Q: One glutamate on a target helix is hydrogen-bonded to a whole stretch of the starting nanobody's CDR2. The target is a bacterial ABM domain-containing protein, with this sequence: MSVHVLIERRFKGSPYPEHLQAIANFRIRAMEQGGYIRGETFVSREDPREVLVLSVWSSAEQWEKWLACEERRKLEEEMAAYLDGDSRIRVLRMAADYVSEAYSAGAGGE

The nanobody starts as: QVQLVETGGGLVQPGGSLRLSCTASGFTYPIAGMTWYRQAPGKQRELVAVIALLTNTTNYTDSVRGRFTISRDNTKNMVYLQMNSLKPEDTAVYYCNVNFSRSWGQGTQVTVSS

Structure prediction before any mutation:
């Protein structure tokens, strides 16, 4: 079951190109791990210090192998110098998948 | 505010075992992963172990692989580090962390000496 991973980062100031390139470096290394499907980086129109990354992975296990990887940890530590607070990570599934599972196996009365 | 509390450190002989515990609280978002780090005097803090919390996927630094085991208790929001076959080189202050946060607890001292 695929998962969507949302990572929210707030920079100390408006990010320079090198900060956005550091996020692109995460994606390049993530693409070398199994299970990566796609990703996109967004900058908030209301506050350009807020940057969101949405990525799609073939499974939670594949995402978590990347999350637990020492290389990812080192990249996150390098990024931390530019951030105003911690990166926030949410792992999401498609609403259609939730609905399908919620009504399966005859347990729909709950 | 995130709060991290490490316990379970102590003095042990080489070859011995110790189990560390970490309690994490104060989160406004789900915890994606928890880590153990350690820092010996005069050295940089280094990663020891990671557990990612959806599937309990784990990873370890090479120097502890096969000797240390990270695990968690879903019902108590606790993470453990079981340390076996301890060596003098494992002497350090051990810290836990969540989501690679910049917030740190006080740590717990592990001392391995004869």
């Amino acid at each position: 079951m695929s998962v969507h991973v949302l990572i929210e980062r707030r920079f100390k100031g408006s990010p320079y190109p090198e900060h956005l390139q550091a996020i692109a470096n995460f994606r390049i290394r993530a693409m070398e791990q199994g299970g990566y499907i796609r990703g996109e980086t967004f900058v908030s129109r209301e506050d350009p210090r807020e940057v969101l990354v949405l990525s799609v992975w073939s499974s939670a296990e594949q995402w978590e192998k990347w999350l637990a990887c020492e290389e990812r940890r080192k990249l996150e530590e390098e990024m931390a110098a530019y951030l105003d607070g911690d990166s926030r990570i949410r792992v999401l599934r498609m609403a259609a998948d939730y609905v399908s599972e919620a009504y399966s196996a005859g347990a729909g009365g709950e | 505010q995130v709060q991290l509390v490490e316990t379970g450190g102590g003095l042990v002989q080489p070859g011995g075992s110790l189990r560390l515990s970490c309690t994490a609280s104060g989160f406004t978002y789900p915890i994606a992963g928890m880590t153990w780090y350690r820092q010996a005097p005069g050295k940089q803090r280094e990663l020891v172990a990671v557990i990612a919390l959806l599937t309990n996927t784990t990873n370890y630094t090479d120097s502890v692989r096969g000797r240390f085991t990270i695990s968690r208790d879903n019902t108590k929001n606790m993470v453990y580090l079981q340390m076996n076959s301890l060596k003098p080189e494992d002497t350090a202050v051990y810290y836990c962390n969540v989501n690679f946060s910049r917030s740190w607890g006080q740590g717990t001292q592990v001392t391995v000496s004869s």

Which residue is that, and what kind of evidence is there?

A: It is the target's Glu64, numbering each chain sequentially rather than by an antibody scheme. Every structure and binding verdict here comes from computation, not experiment. Each mutant is compared with its parent, the best design up to that point.

Q: The binder's Ser101, in CDR3, hydrogen-bonds to the target's Asp86. Does S101N send predicted binding up, down or nowhere?

A: Down, by a lot. The mutant has no reliable docked structure. Asparagine can also donate hydrogen bonds, but may be too long for this spot.

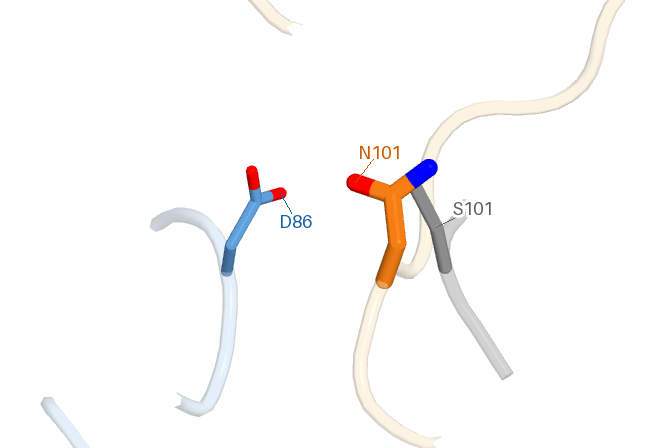
S101N near the target's Asp86, with the old side chain gray, the new one orange and target residues blue. Only one of the repeated predictions is pictured each time, with dashes for its possible hydrogen bonds; the discussion ignores those that don't recur across predictions.

Q: Tyr29 in CDR1 rests against the target's Arg88. With Y29R, is predicted binding increased, decreased or unchanged?

A: Sharply decreased. Again the binder cannot be placed with confidence. Putting a positive charge beside Arg88 plausibly trades packing for repulsion.

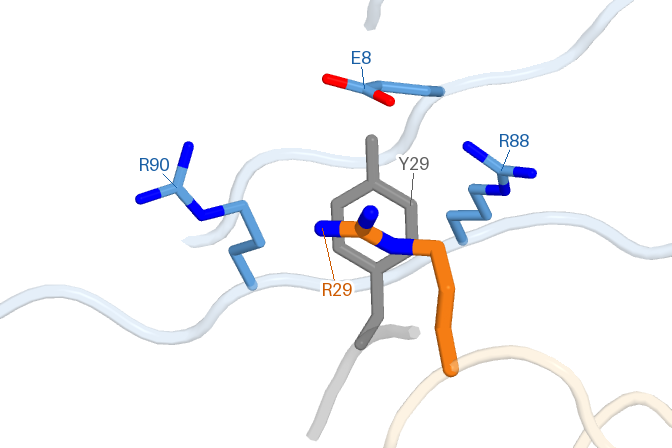
Y29R with the target's Glu8, Arg88 and Arg90.

Q: Arg102 in CDR3 touches the target's Ala80 and hydrogen-bonds to the backbone of Ala80 and Leu83. Its own backbone bonds to Asp86, and its charge lies near the target's Lys12. Is R102H an upgrade?

A: No, a large predicted downgrade, with no trustworthy binding arrangement. Histidine is shorter and mostly neutral, so it probably cannot serve those backbone carbonyls.

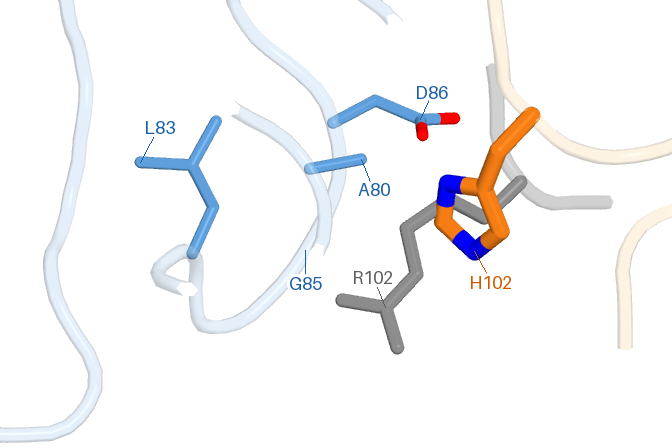
R102H with the target's Ala80, Leu83, Gly85 and Asp86.

Q: Thr57 in CDR2 lies against the target's Glu64 and Lys65. Would dropping T57V from the panel mean missing a better binder?

A: Yes, keep it; it is predicted to bind better and becomes the parent. Valine touches the same residues. The threonine hydroxyl had no hydrogen bond to the target, so a methyl may better suit the hydrocarbon stems of those charged side chains.

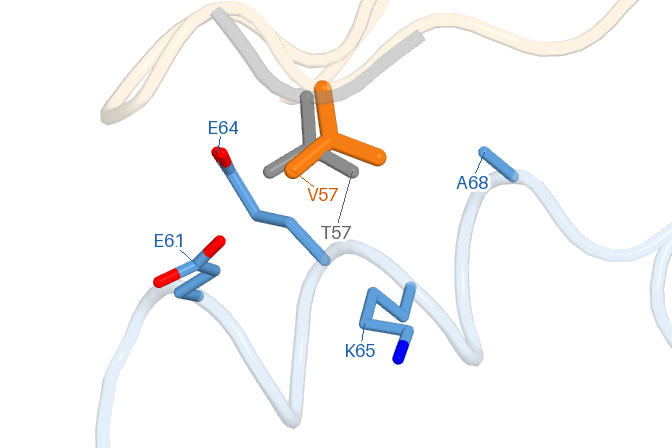
T57V with the target's Glu61, Glu64, Lys65 and Ala68.

Q: Ala32 in CDR1 touches Ile89, on a target strand. Up, down or flat for A32N?

A: Up in the prediction, so it joins T57V in the parent. Asn32 keeps that contact and adds a hydrogen bond to Ile89's backbone. This apparently outweighs losses elsewhere: the binder's Tyr29 and Tyr37 stop bonding to Asp86 and Glu77, respectively, and its Phe100 leaves Glu76.

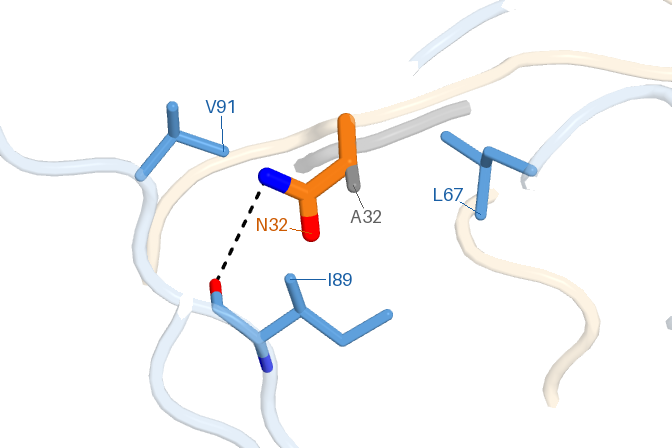
A32N with the target's Leu67, Ile89 and Val91.

Q: Asn59 in CDR2 sits against the target's Ala68 and hydrogen-bonds to its backbone. How would you classify the effect of N59H?

A: Predicted binding is decreased. Histidine still touches Ala68, but the hydrogen bond goes, which is a likely cause. The binder's Phe100 and Arg102 also lose Leu67 and Gly85, respectively. Gains by its Tyr29 at Asp86, Leu47 at Glu70 and Phe100 at Glu76 do not seem to compensate.

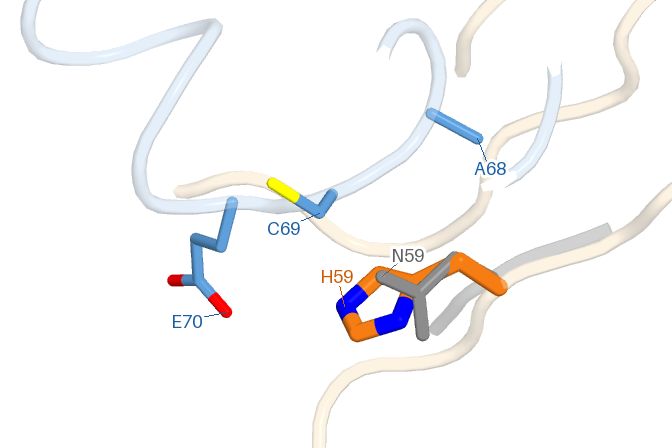
N59H with the target's Ala68, Cys69 and Glu70.

Q: In the current parent, Arg102 lies against the target's Gly85 and holds Asp86 through both a salt bridge and a backbone hydrogen bond. Is R102S an upgrade?

A: No, a severe downgrade as modelled. Serine makes no lasting contact with the target, and the binder shifts position. That suggests the long side chain helps anchor the whole arrangement.

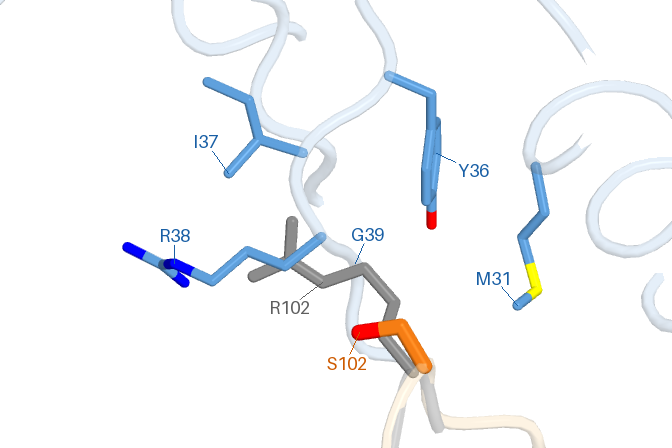
R102S, with the old binder laid onto the new pose, near the target's Met31, Tyr36, Ile37, Arg38 and Gly39.

Q: Thr55 in CDR2 nestles against the target's Ala60 and Glu61, and bonds to Glu64 through both backbone and side chain. If I drop T55N, do I miss a better binder?

A: No, drop it; predicted binding falls steeply. Asparagine keeps the Glu61 contact and the backbone bond, but loses Ala60 and the side-chain bond to Glu64. Polarity alone appears insufficient without threonine's geometry.

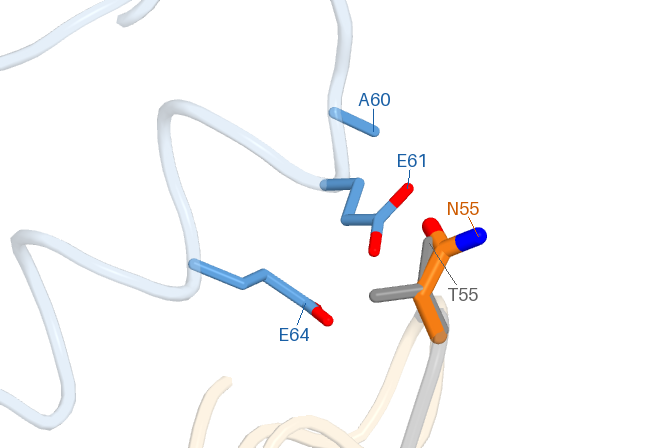
T55N with the target's Ala60, Glu61 and Glu64.

Q: Starting from that same threonine and its contacts, does T55F move binding up, down or nowhere?

A: Down in the prediction, though less than with asparagine. Phenylalanine keeps Ala60, Glu61 and the backbone bond, but has no hydroxyl for Glu64. Together, these mutants suggest that both the hydroxyl and the packing on Ala60 contribute.

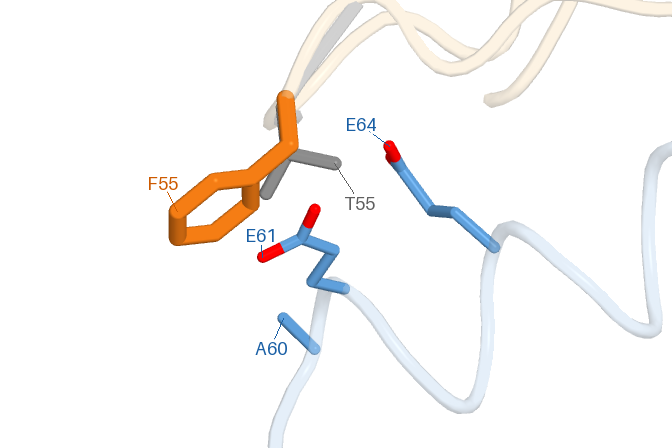
T55F with the target's Ala60, Glu61 and Glu64.

Q: Gly33 in CDR1 has no consistent contact with the target. Does G33A leave binding increased, decreased or unchanged?

A: Increased, by prediction, and the parent is now A32N/G33A/T57V. The new methyl only grazes the target's Leu67, so contacts explain little. Alanine may steady the backbone, being less flexible than glycine.

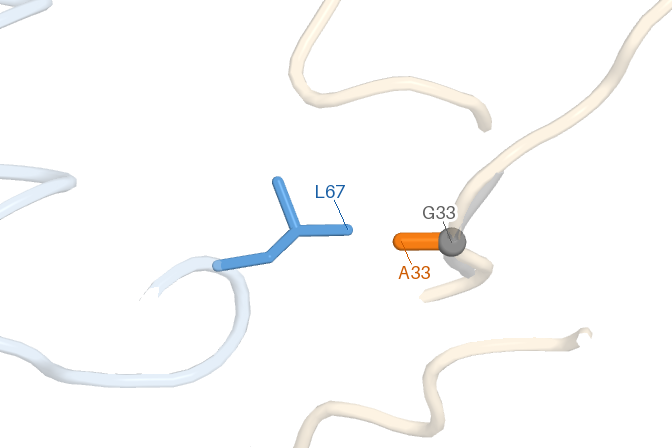
G33A with the target's Leu67.

Q: Arg102 now hydrogen-bonds to the backbone of the target's Ala80 and Leu83, alongside its Gly85 and Asp86 contacts. Is R102K an upgrade?

A: No, more of a predicted sidegrade, so arginine stays. Lysine keeps the hydrogen bonds to Ala80, Leu83 and Asp86, and leans on Ala80 instead of Gly85. The salt bridge disappears at little apparent cost, suggesting that reaching the carbonyls with a positive tip matters more.

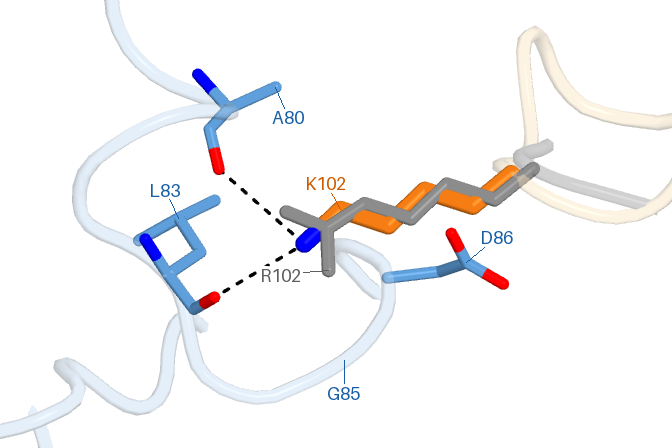
R102K with the target's Ala80, Leu83, Gly85 and Asp86.

Q: Asn32 touches the target's Ile89 and bonds to its backbone. I'm tempted to skip N32Y. Would I miss a better binder?

A: No, it is expected to bind about the same, and asparagine stays. Tyrosine gives up the hydrogen bond but covers Leu67 as well as Ile89, while the binder's Leu47 loses Arg73. The added hydrophobic contact may offset those losses.

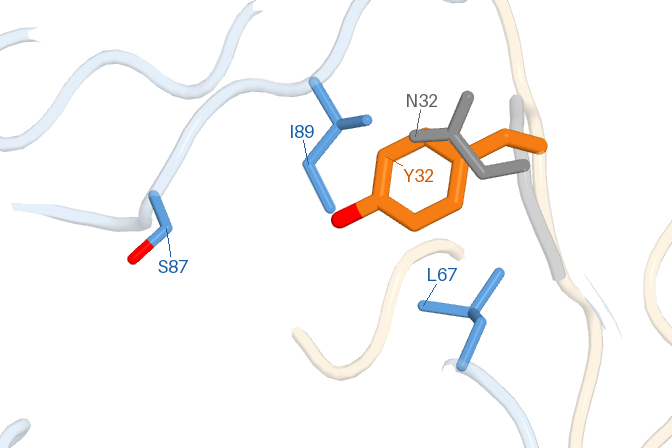
N32Y with the target's Leu67, Ser87 and Ile89.

Q: Leu53 in CDR2 bonds to the target's Glu64 through its backbone alone. Up, down or flat for L53Y?

A: Flat in the prediction, so the parent is unchanged. Tyrosine keeps that bond and adds no contact, as fits a position whose side chain contributes little to the interface.

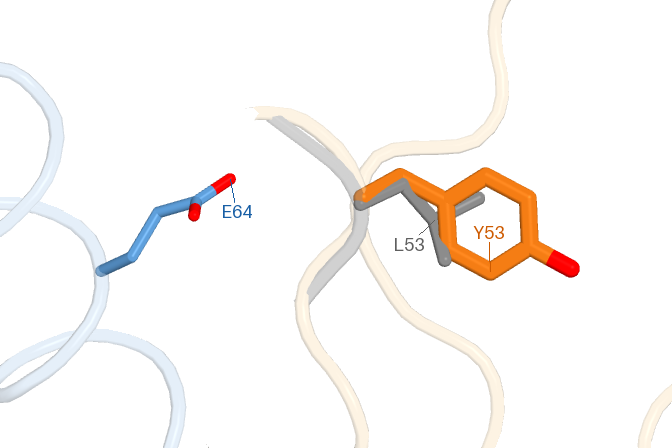
L53Y with the target's Glu64.

Q: Neighbouring Leu54 also has a backbone bond to the target's Glu64, and presses against both Glu64 and Val91. How do you classify L54F?

A: Modelled binding is decreased. Phenylalanine keeps its backbone bond but trades leucine's packing for contact with Ala60. The binder's Leu53 also loses its bond to Glu64, and Asn32 its bond to Ile89. The ring probably fits poorly and disturbs its neighbours.

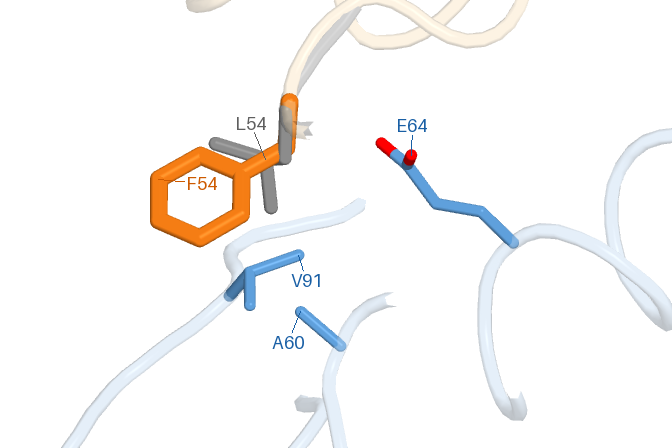
L54F with the target's Ala60, Glu64 and Val91.

Q: Ala52 in CDR2 sits against the target's Glu64. Is A52F an upgrade?

A: No, a major predicted downgrade. The ring touches Glu64 and Ala68, and the interface rearranges. The binder's Asn32 loses its Ile89 bond, Leu47 leaves Arg73 and Val50 leaves Ala68, although Tyr29 gains Arg88, Thr55 gains packing on Glu64 and Phe100 gains Ala68. There seems to be too little room for a ring.

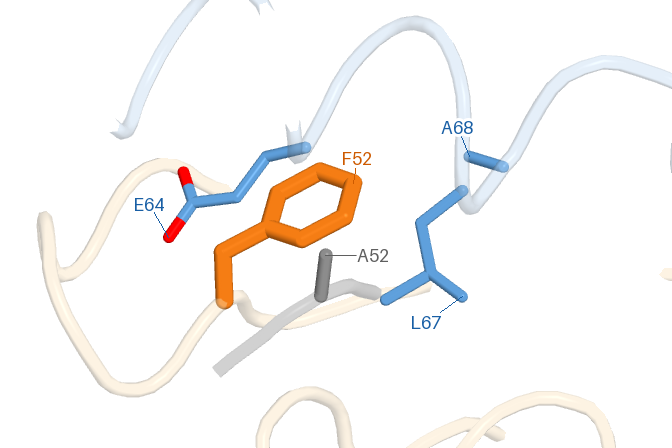
A52F with the target's Glu64, Leu67 and Ala68.

Q: A52K puts lysine in place of that same alanine beside the target's Glu64. Would leaving it out mean missing a better binder?

A: No, leave it out; predicted binding drops heavily, and no dependable complex emerges. An opposite charge looks attractive beside glutamate, but as with phenylalanine, size is the likely obstacle.

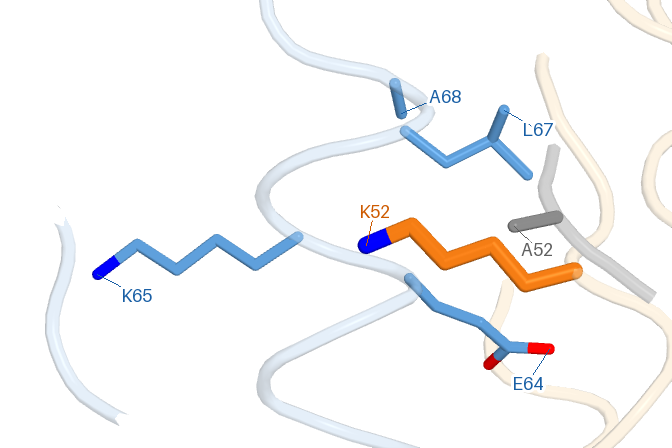
A52K with the target's Glu64, Lys65, Leu67 and Ala68.

Q: Arg102 still engages the target's Ala80, Leu83, Gly85 and Asp86. Up, down or flat for R102V?

A: Down, as computed. Only the backbone bond to Asp86 survives. Valine, like serine and histidine, presumably lacks the charged reach that arginine and lysine share, though the contacts do not explain why its decline is milder.

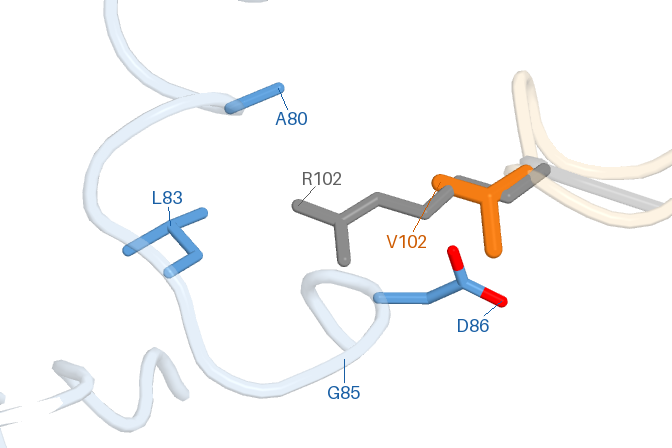
R102V with the target's Ala80, Leu83, Gly85 and Asp86.

Q: Which design comes out best overall?

A: A32N/G33A/T57V, which is predicted to bind far better than the start and has a confidently modelled interface. Its sequence is: QVQLVETGGGLVQPGGSLRLSCTASGFTYPINAMTWYRQAPGKQRELVAVIALLTNVTNYTDSVRGRFTISRDNTKNMVYLQMNSLKPEDTAVYYCNVNFSRSWGQGTQVTVSS

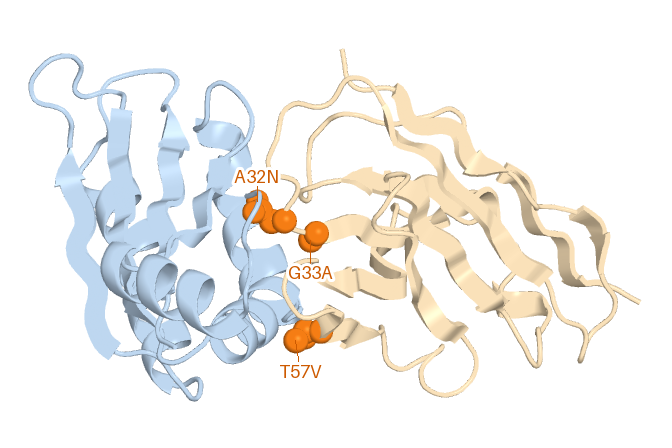
The final complex, with the target pale blue, the binder pale orange and side chains that differ from the start as orange spheres.

Q: What does this target want from a binder?

A: The predictions favor a close-fitting CDR2 around the target's Glu64, held by the backbone of binder residues 53 to 55 and the Thr55 hydroxyl. Around it they favor small Ala52, leucine at 54 against Val91, nonpolar valine at 57, and Asn59 bonding to Ala68's backbone. Position 53 tolerates tyrosine.

In CDR1, asparagine or tyrosine at 32 suits the target's Ile89, and alanine is preferred to glycine at 33. In CDR3, position 102 needs a long, positive side chain, arginine or lysine, to reach the backbone of Ala80 and Leu83. The binder's Leu47, Val50 and Phe100 supply packing around the target's Leu67, Ala68 and Arg73, though no mutant tests them.

The predictions argue against bulk at 52, phenylalanine at 54, giving up the side-chain hydrogen bonds at 55 or 59, and short side chains at 102. Arginine at 29 and asparagine at 101 also look best avoided, judging from the starting design.